User: The target is a DUF2969 domain-containing protein from Enterococcaceae.

Target sequence: MKKNKPVEVEIKEVNGHDELLIGKKVIGKVAKTADEKFQVETTDGILGVFKSQDDAYEEVLKHWNLNN

Starting antibody Fv: VH: QVQLQQPGAELVMPGASVKLSCKASGYNITSYSIHWVKQRPGEGLEWIGEIIPYTDVTNDNQKFKGKATLTVDKSSSTAYMQLSSLTSEDSAVYYCARETFFGGTGFYLEYWGQGTSVTVSS VL: DIQMTQSPSSLSASLGGKVTITCKASQDIDEYLAWYQHKPGKGPRLLIHYADILHPGIPSRFSGSGSGRDYSFSISNLEPVDIATYYCLQYLGPMTFGAGTKLELK

Folding the sequences together gives this model.
């Protein structure tokens, strides 16, 4: 397994949705759906809907890691 | 190129409803949120709310609860706002706008329609 | 809700001059502020986002600054095409606009 320094992620509520930030930079958005799922948006637009908030956050981080 | 097409004008009767359209082209409507903004004659801009077209979830300004209903028809790439129980206070120009992500800085209303002028006849 | 107090409500300035418009938020908005240009018969045009980031394609004579509750927007080297109404928008909370500043040339 590859070992890296932890990346600090901030989660901030912005206009009713969660923004995820690394180093003060917005990397994505997670919005709660009416049926209690979690929609993920990044630079590639809306990537999908996830059943758990943690899975949505991880998808934002996964997208960021693949592009950084 | 991204475009949001709105009809120029609507003339409606007091007490009626009207359904305003915002046709998206140049991108997949399900990929970004659509926001709606009101401007009364001689007044400033006022945010109504947003709809997330992928899931049809809305985030509405409490001031417009019961007045405005946001929907999307994905097959026609068209967002809609229905205004109910119209009064003279609803006479305004209504804009739709698309949210865009600028990596590192966040989400902003980048693309705007030209607006629909709604006139509620007296 | 976060209230935006924009001033002045109108400005008259000369070609080639500089103007400054301010917006004050009722609470700290962490630079979640944009500036828009609005001309009659058109949709608003995004000029600046995140307080000081110039939108691609916008001339560098437009600028923004500020932090916390206090934000400024400036246009230098004014041109006839700059005749418009200008609005700030905070988007940290439920979105709210300033009341607008109508710019006219002398």
């Amino acid at each position: 397994m590859k070992k890296n320094k932890p990346v600090e992620v901030e989660i901030k509520e912005v206009n009713g949705h969660d923004e995820l930030l690394i180093g003060k930079k917005v990397i994505g958005k997670v919005a709660k759906t009416a049926d209690e799922k979690f929609q993920v948006e990044t630079t590639d637009g809306i990537l999908g809907v996830f059943k758990s908030q943690d899975d949505a956050y991880e998808e934002v981080l996964k997208h960021w890691n693949l592009n950084n | 190129q991204v475009q949001l097409q709105q009809p120029g004008a609507e003339l409606v009767m007091p007490g009626a409803s009207v359904k305003l359209s915002c046709k998206a082209s140049g991108y997949n409507i399900t990929s970004y949120s659509i926001h709606w903004v009101k401007q009364r004659p001689g007044e400033g801009l006022e945010w109504i709310g947003e709809i997330i077209p992928y899931t049809d979830v809305t985030n509405d300004n409490q001031k417009f609860k019961g007045k405005a209903t946001l929907t999307v028809d994905k097959s026609s790439s068209t967002a809609y706002m229905q205004l109910s129980s119209l009064t003279s206070e609803d006479s305004a120009v209504y804009y739709c706008a698309r949210e865009t992500f600028f990596g590192g800085t966040g989400f902003y209303l980048e693309y705007w329609g030209q607006g629909t002028s709604v006139t509620v006849s007296s | 809700d976060i209230q935006m107090t924009q001033s002045p409500s109108s400005l008259s300035a000369s070609l080639g001059g500089k103007v400054t418009i301010t917006c004050k938020a009722s609470q700290d908005i962490d630079e979640y502020l944009a500036w828009y240009q609005h001309k009659p018969g058109k949709g608003p045009r995004l000029l600046i986002h995140y307080a000081d980031i110039l939108h691609p394609g916008i001339p560098s004579r437009f600028s923004g600054s500020g932090s916390g509750r206090d934000y400024s927007f400036s246009i230098s080297n004014l041109e006839p095409v700059d005749i418009a109404t200008y609005y700030c928008l905070q988007y940290l909370g439920p979105m709210t606009f300033g009341a607008g500043t109508k710019l006219e040339l002398k």

Model: All structures and binding effects here are predicted rather than measured, so they may be mistaken.

User: With each chain numbered sequentially, H: and L: marking the heavy and light chains and target residues unprefixed, does L:L92R make this a better binder?

Model: No, it is predicted to be a worse one. In CDR-L3, arginine keeps leucine's backbone hydrogen bond to N15, adds another to the E13 backbone and lies against K12. Placing a positive charge beside that lysine may outweigh the added contacts.

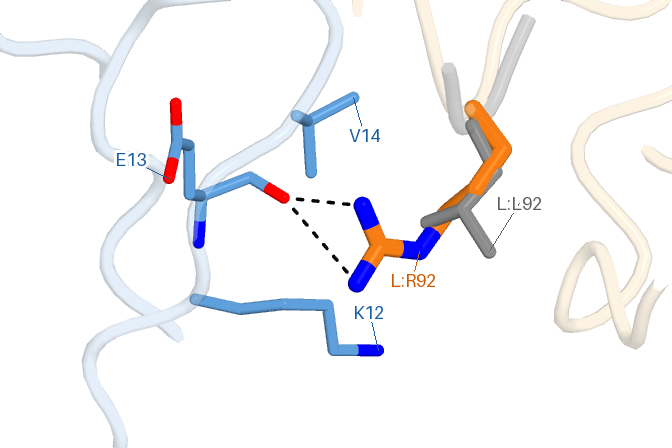
L:L92R near K12, E13 and V14, with the old side chain gray, the new one orange and target residues blue. These views use one predicted model apiece and draw its polar contacts as dashes; the text counts only contacts that most of the models share.

User: Should H:G104Q/H:F107L/L:D30S/L:L92M go into the affinity-maturation round?

Model: No; it is predicted to undermine binding severely. In the parent sequence, H:G104 and L:L92 make backbone hydrogen bonds to V26 and N15, H:F107 covers G28, K29 and E41, and L:D30 forms a salt bridge with K12. The mutant cannot be placed reliably on the target, and no single mutation can be blamed.

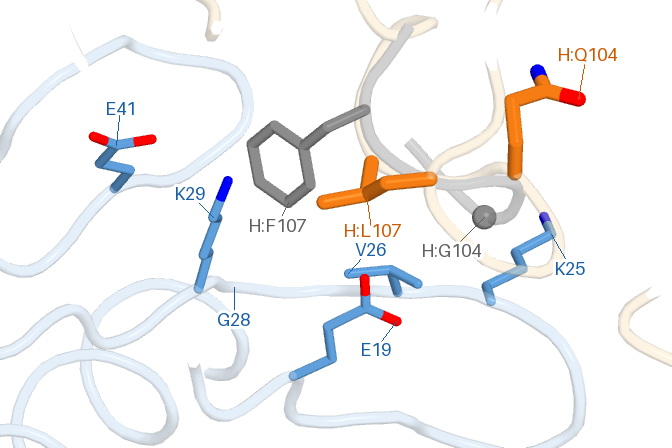
H:F107L and H:G104Q with V26, G28, K29 and E41.

User: How would H:S31L change engagement with the target?

Model: It leaves predicted engagement about the same. Serine and leucine both hydrogen-bond to I46 through the CDR-H1 backbone, which probably makes the side chain unimportant. The parent sequence keeps serine.

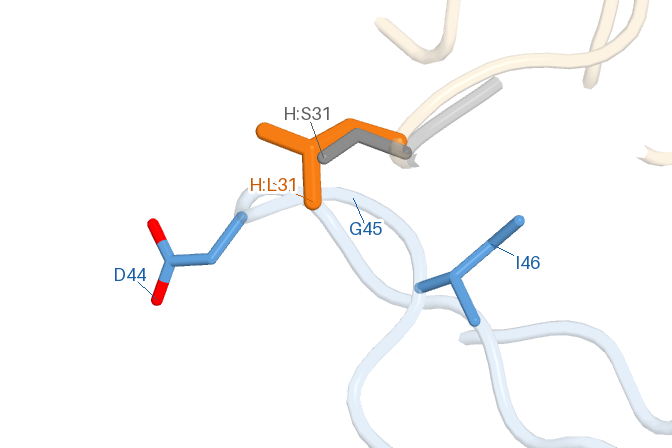
H:S31L beside D44, G45 and I46.

User: Would H:I52L hurt how the binder sticks?

Model: No, it is actually predicted to help. This CDR-H2 isoleucine only grazes H17, A31, Q39 and I46, whereas leucine settles against H17 and Q39. Moving the branch farther from the backbone may improve the fit. This mutant becomes the parent sequence.

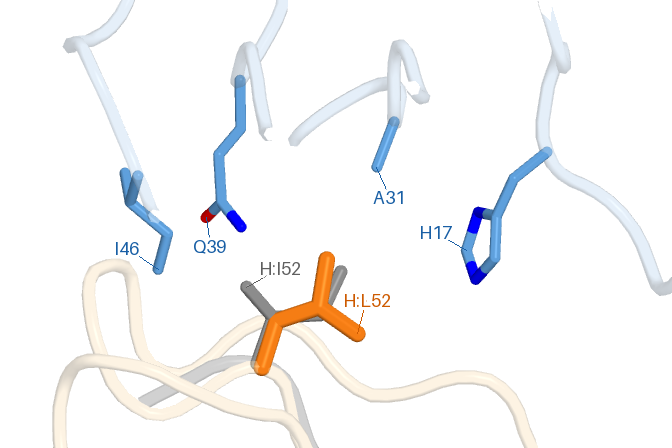
H:I52L among H17, A31, Q39 and I46.

User: If we make H:S31N/H:T105N/H:F107M/L:Y32L, do we lose affinity?

Model: Yes, predicted affinity falls sharply, and no dependable binding mode emerges. H:S31 and H:T105 are peripheral in the parent sequence, but H:F107 is well packed, and L:Y32 rests on K12 and V14 while hydrogen-bonding to E19. Losing both aromatic rings is a plausible cause, though this mutant does not isolate it.

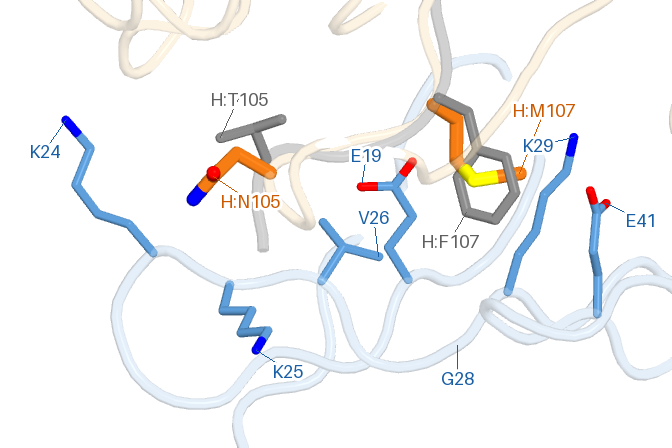
H:F107M and H:T105N near V26, G28, K29 and E41.

User: Summarise the binding consequence of H:Y54L.

Model: Essentially unaltered predicted binding. Leucine covers the same I46, G48 and V49 patch as tyrosine, suggesting that this strand needs hydrophobic contact more than a ring or hydroxyl. Tyrosine stays.

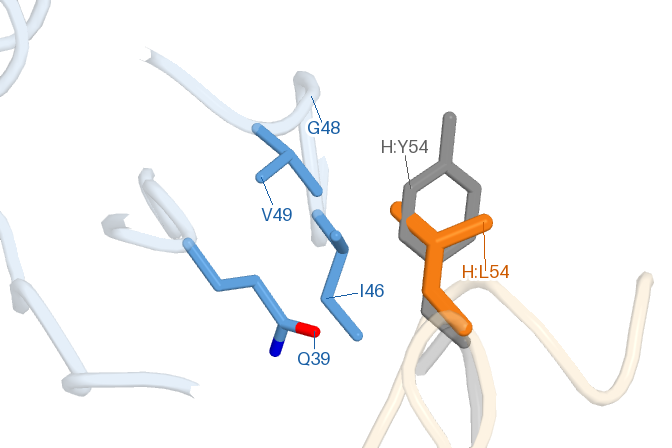
H:Y54L with Q39, I46, G48 and V49.

User: Does H:Y32T make this a better binder?

Model: No, it is predicted to be much the same. This CDR-H1 tyrosine only brushes E41, and threonine finds no consistent partner, so little seems at stake. The parent sequence is unchanged.

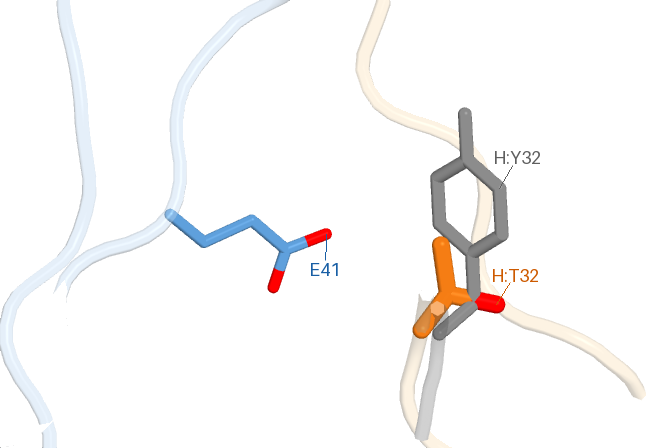
H:Y32T near E41.

User: Should H:F107S go into the maturation round?

Model: No; it is expected to undermine binding. The CDR-H3 phenylalanine lies across G28, K29 and E41, while serine scarcely reaches the target. H:F101 picks up those contacts but apparently cannot compensate, and H:T55 loses its hydrogen bond to Q39.

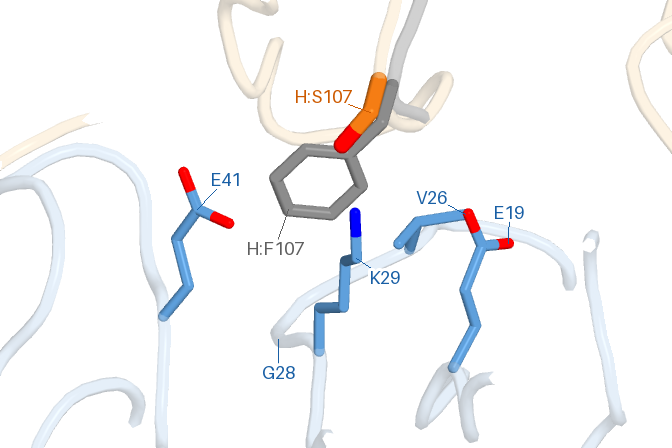
H:F107S with E19, G28, K29 and E41.

User: How would H:L52G/H:F101Y/H:F107M/L:L92N change engagement?

Model: It greatly weakens predicted engagement. Glycine removes the side chain that meets H17 and Q39, while both CDR-H3 phenylalanines change, including H:F101, which sits on V26, I27, T42 and T43. Several packing sites may suffer together, but the modelled complex is too uncertain to tell.

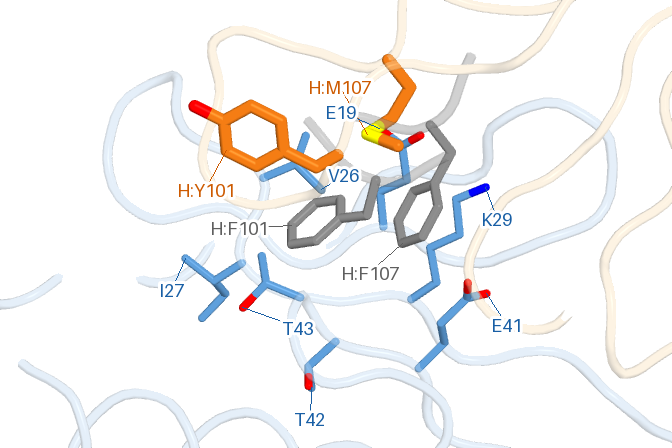
H:F107M and H:F101Y near V26, I27, K29, E41, T42 and T43.

User: Would H:S31D/H:Y32T/H:L52Y/H:V57N hurt how the binder sticks?

Model: No, it is expected to help. H:Y52 keeps leucine's contact with Q39 and trades H17 packing for a hydrogen bond to K29. H:N57 stays against T33 and hydrogen-bonds to the K32 and A34 backbone, which valine's side chain cannot do. H:D31 and H:T32 make little contact in this model, so the CDR-H2 bonds are the likelier explanation, though neither is tested alone. All four mutations enter the parent sequence.

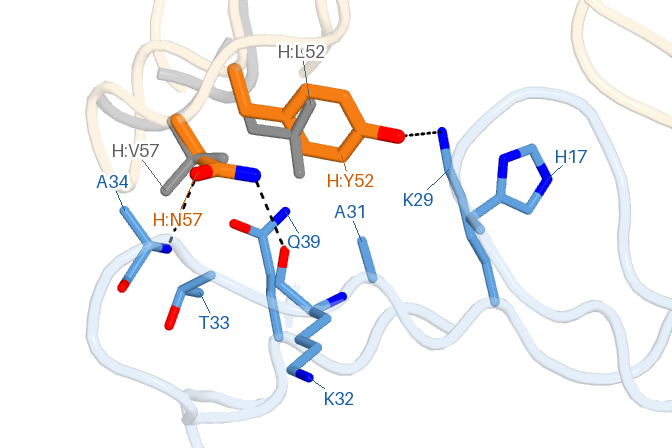
H:L52Y and H:V57N with K29, K32, T33, A34 and Q39.

User: If we make L:Y91V, do we lose affinity?

Model: No, we are predicted to gain it. Tyrosine and valine both merely skim V14 and N15, so the contacts do not explain the gain. The mutation is carried forward.

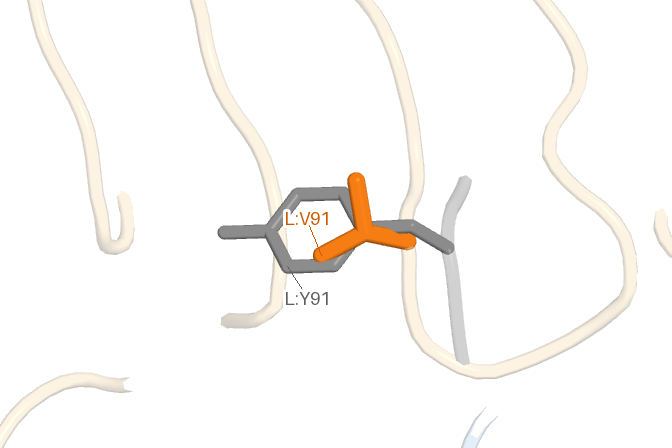
L:Y91V, with no target residue close enough to draw.

User: Summarise the binding consequence of L:V91I.

Model: Little change in predicted binding. Isoleucine, another branched aliphatic residue, is just as marginal to V14 and N15. H:N59 loses a hydrogen bond to N15 at no evident cost. Valine stays.

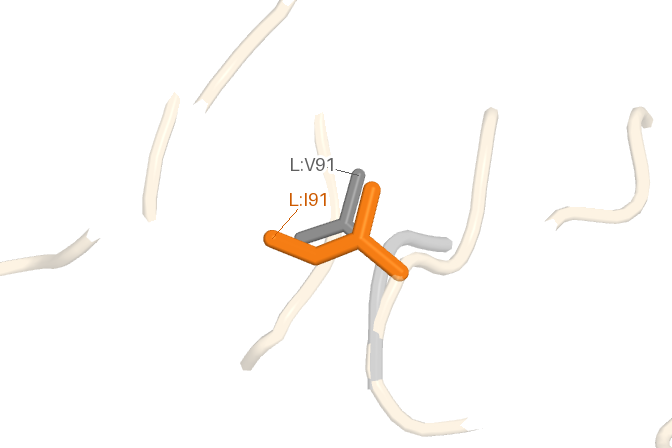
L:V91I, with no target residue within drawing distance.

User: Does H:G106K make this a better binder?

Model: No, the prediction is a worse one. Glycine hardly contacts E19 and V26, whereas lysine leans on V26 and hydrogen-bonds to the K24 backbone. However, H:F107 loses its packing against E19, so the long side chain may disturb how CDR-H3 sits.

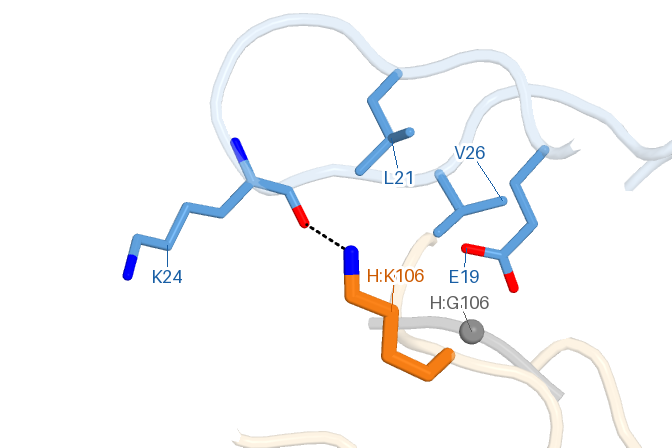
H:G106K among E19, L21, K24 and V26.

User: Should H:N59K/H:G103K/H:G104S/L:G93I go into the maturation round?

Model: No; predicted binding is far poorer, with no trustworthy placement on the target. In the parent sequence, H:N59 hydrogen-bonds to N15 and H:G104 to V26, while the other two glycines make only glancing contact. Replacing glycines may restrict loop shapes, and added lysines may suit this lysine-rich surface poorly, but these effects cannot be separated.

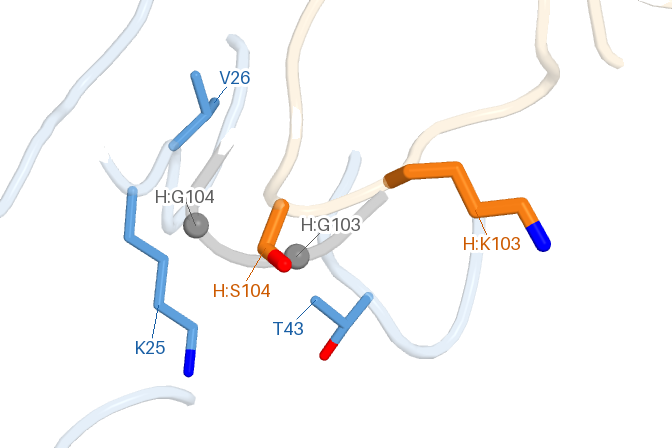
H:G104S and H:G103K near K25, V26 and T43.

User: How would L:M95E change engagement?

Model: It leaves modelled engagement about where it is. Both residues sit at the fringe of the interface near N15, and a new hydrogen bond from H:E50 to H17 brings no clear benefit. Methionine is retained.

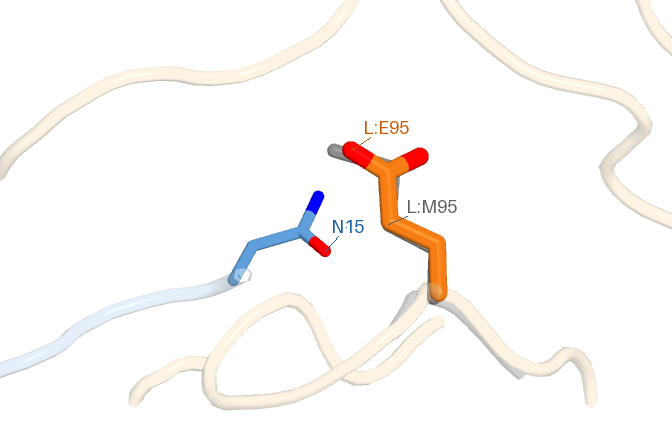
L:M95E beside N15.

User: Would H:N57D hurt how the binder sticks?

Model: No, no real effect is predicted. Aspartate keeps the T33 contact and the A34 backbone bond but loses the bond to K32, probably because it lacks asparagine's donor group. That bond appears dispensable, though the parent sequence keeps asparagine.

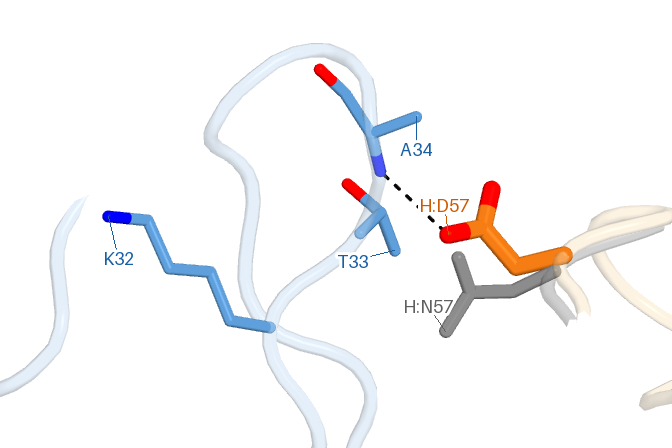
H:N57D with K32, T33 and A34.

User: If we make H:Y52L/H:E99D/H:F107E/L:P94D, do we lose affinity?

Model: Yes, computed affinity falls steeply. H:D99 preserves the salt bridge to K29 and L:D94 remains peripheral, but H:L52 gives up the K29 hydrogen bond and packing on Q39 and I46 for contact with H17. H:E107 pairs with K29 and bonds to N15, yet sheds most of the ring's packing and brings negative charge close to E19. Lost packing and repulsion may both contribute.

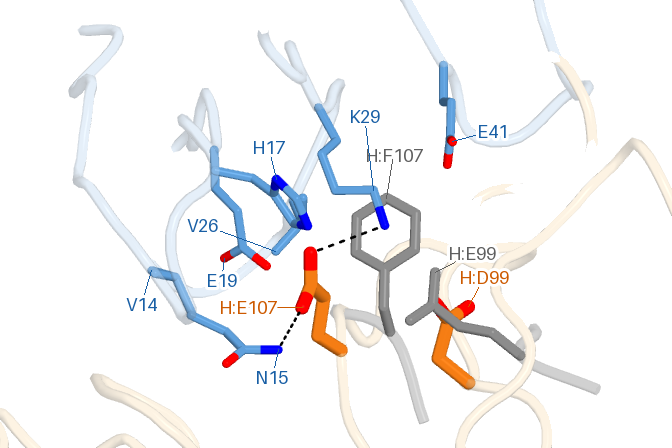
H:F107E and H:E99D near N15, E19, K29 and E41.

User: Which design comes out best, and what does this target want from a binder?

Model: The best carries H:S31D/H:Y32T/H:I52Y/H:V57N/L:Y91V. It is predicted to bind far better than the start, with a confidently modelled interface.

Final sequence: VH: QVQLQQPGAELVMPGASVKLSCKASGYNITDTSIHWVKQRPGEGLEWIGEIYPYTDNTNDNQKFKGKATLTVDKSSSTAYMQLSSLTSEDSAVYYCARETFFGGTGFYLEYWGQGTSVTVSS VL: DIQMTQSPSSLSASLGGKVTITCKASQDIDEYLAWYQHKPGKGPRLLIHYADILHPGIPSRFSGSGSGRDYSFSISNLEPVDIATYYCLQVLGPMTFGAGTKLELK

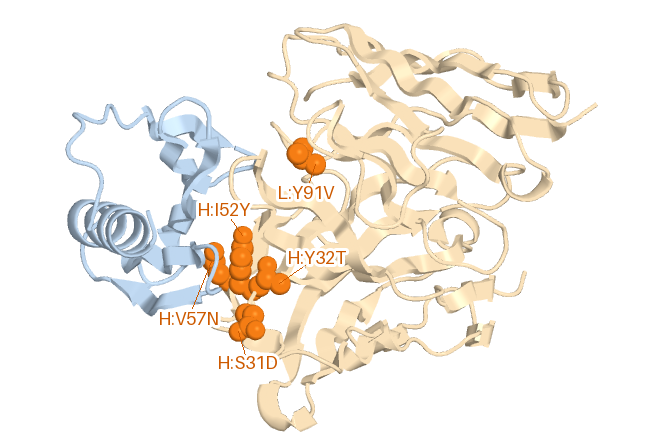
The final complex, with the target pale blue, the binder pale orange and side chains that differ from the start as orange spheres.

The predictions favor aromatic packing across the target's strands, with polar partners for K29. The clearest case is H:F107, where serine is worse and every combination replacing the ring fares badly. Alongside it, H:F101 covers V26 to G28, T42 and T43, and acidic H:E99 pairs with K29.

In CDR-H2, leucine beats isoleucine at H:52, and the best design combines tyrosine there with a hydrogen-bonding residue at H:57, where asparagine or aspartate serves. H:54 accepts tyrosine or leucine against I46 and V49, while H:T55 and H:N59 bond to Q39 and N15. The favored light chain keeps acidic L:D30 against K12 and L:Y32 bonded to E19, with valine or isoleucine at L:91.

The predictions argue against arginine at L:92, lysine at H:106 and, on evidence from combined mutations only, replacing H:G104 or several interface aromatics at once.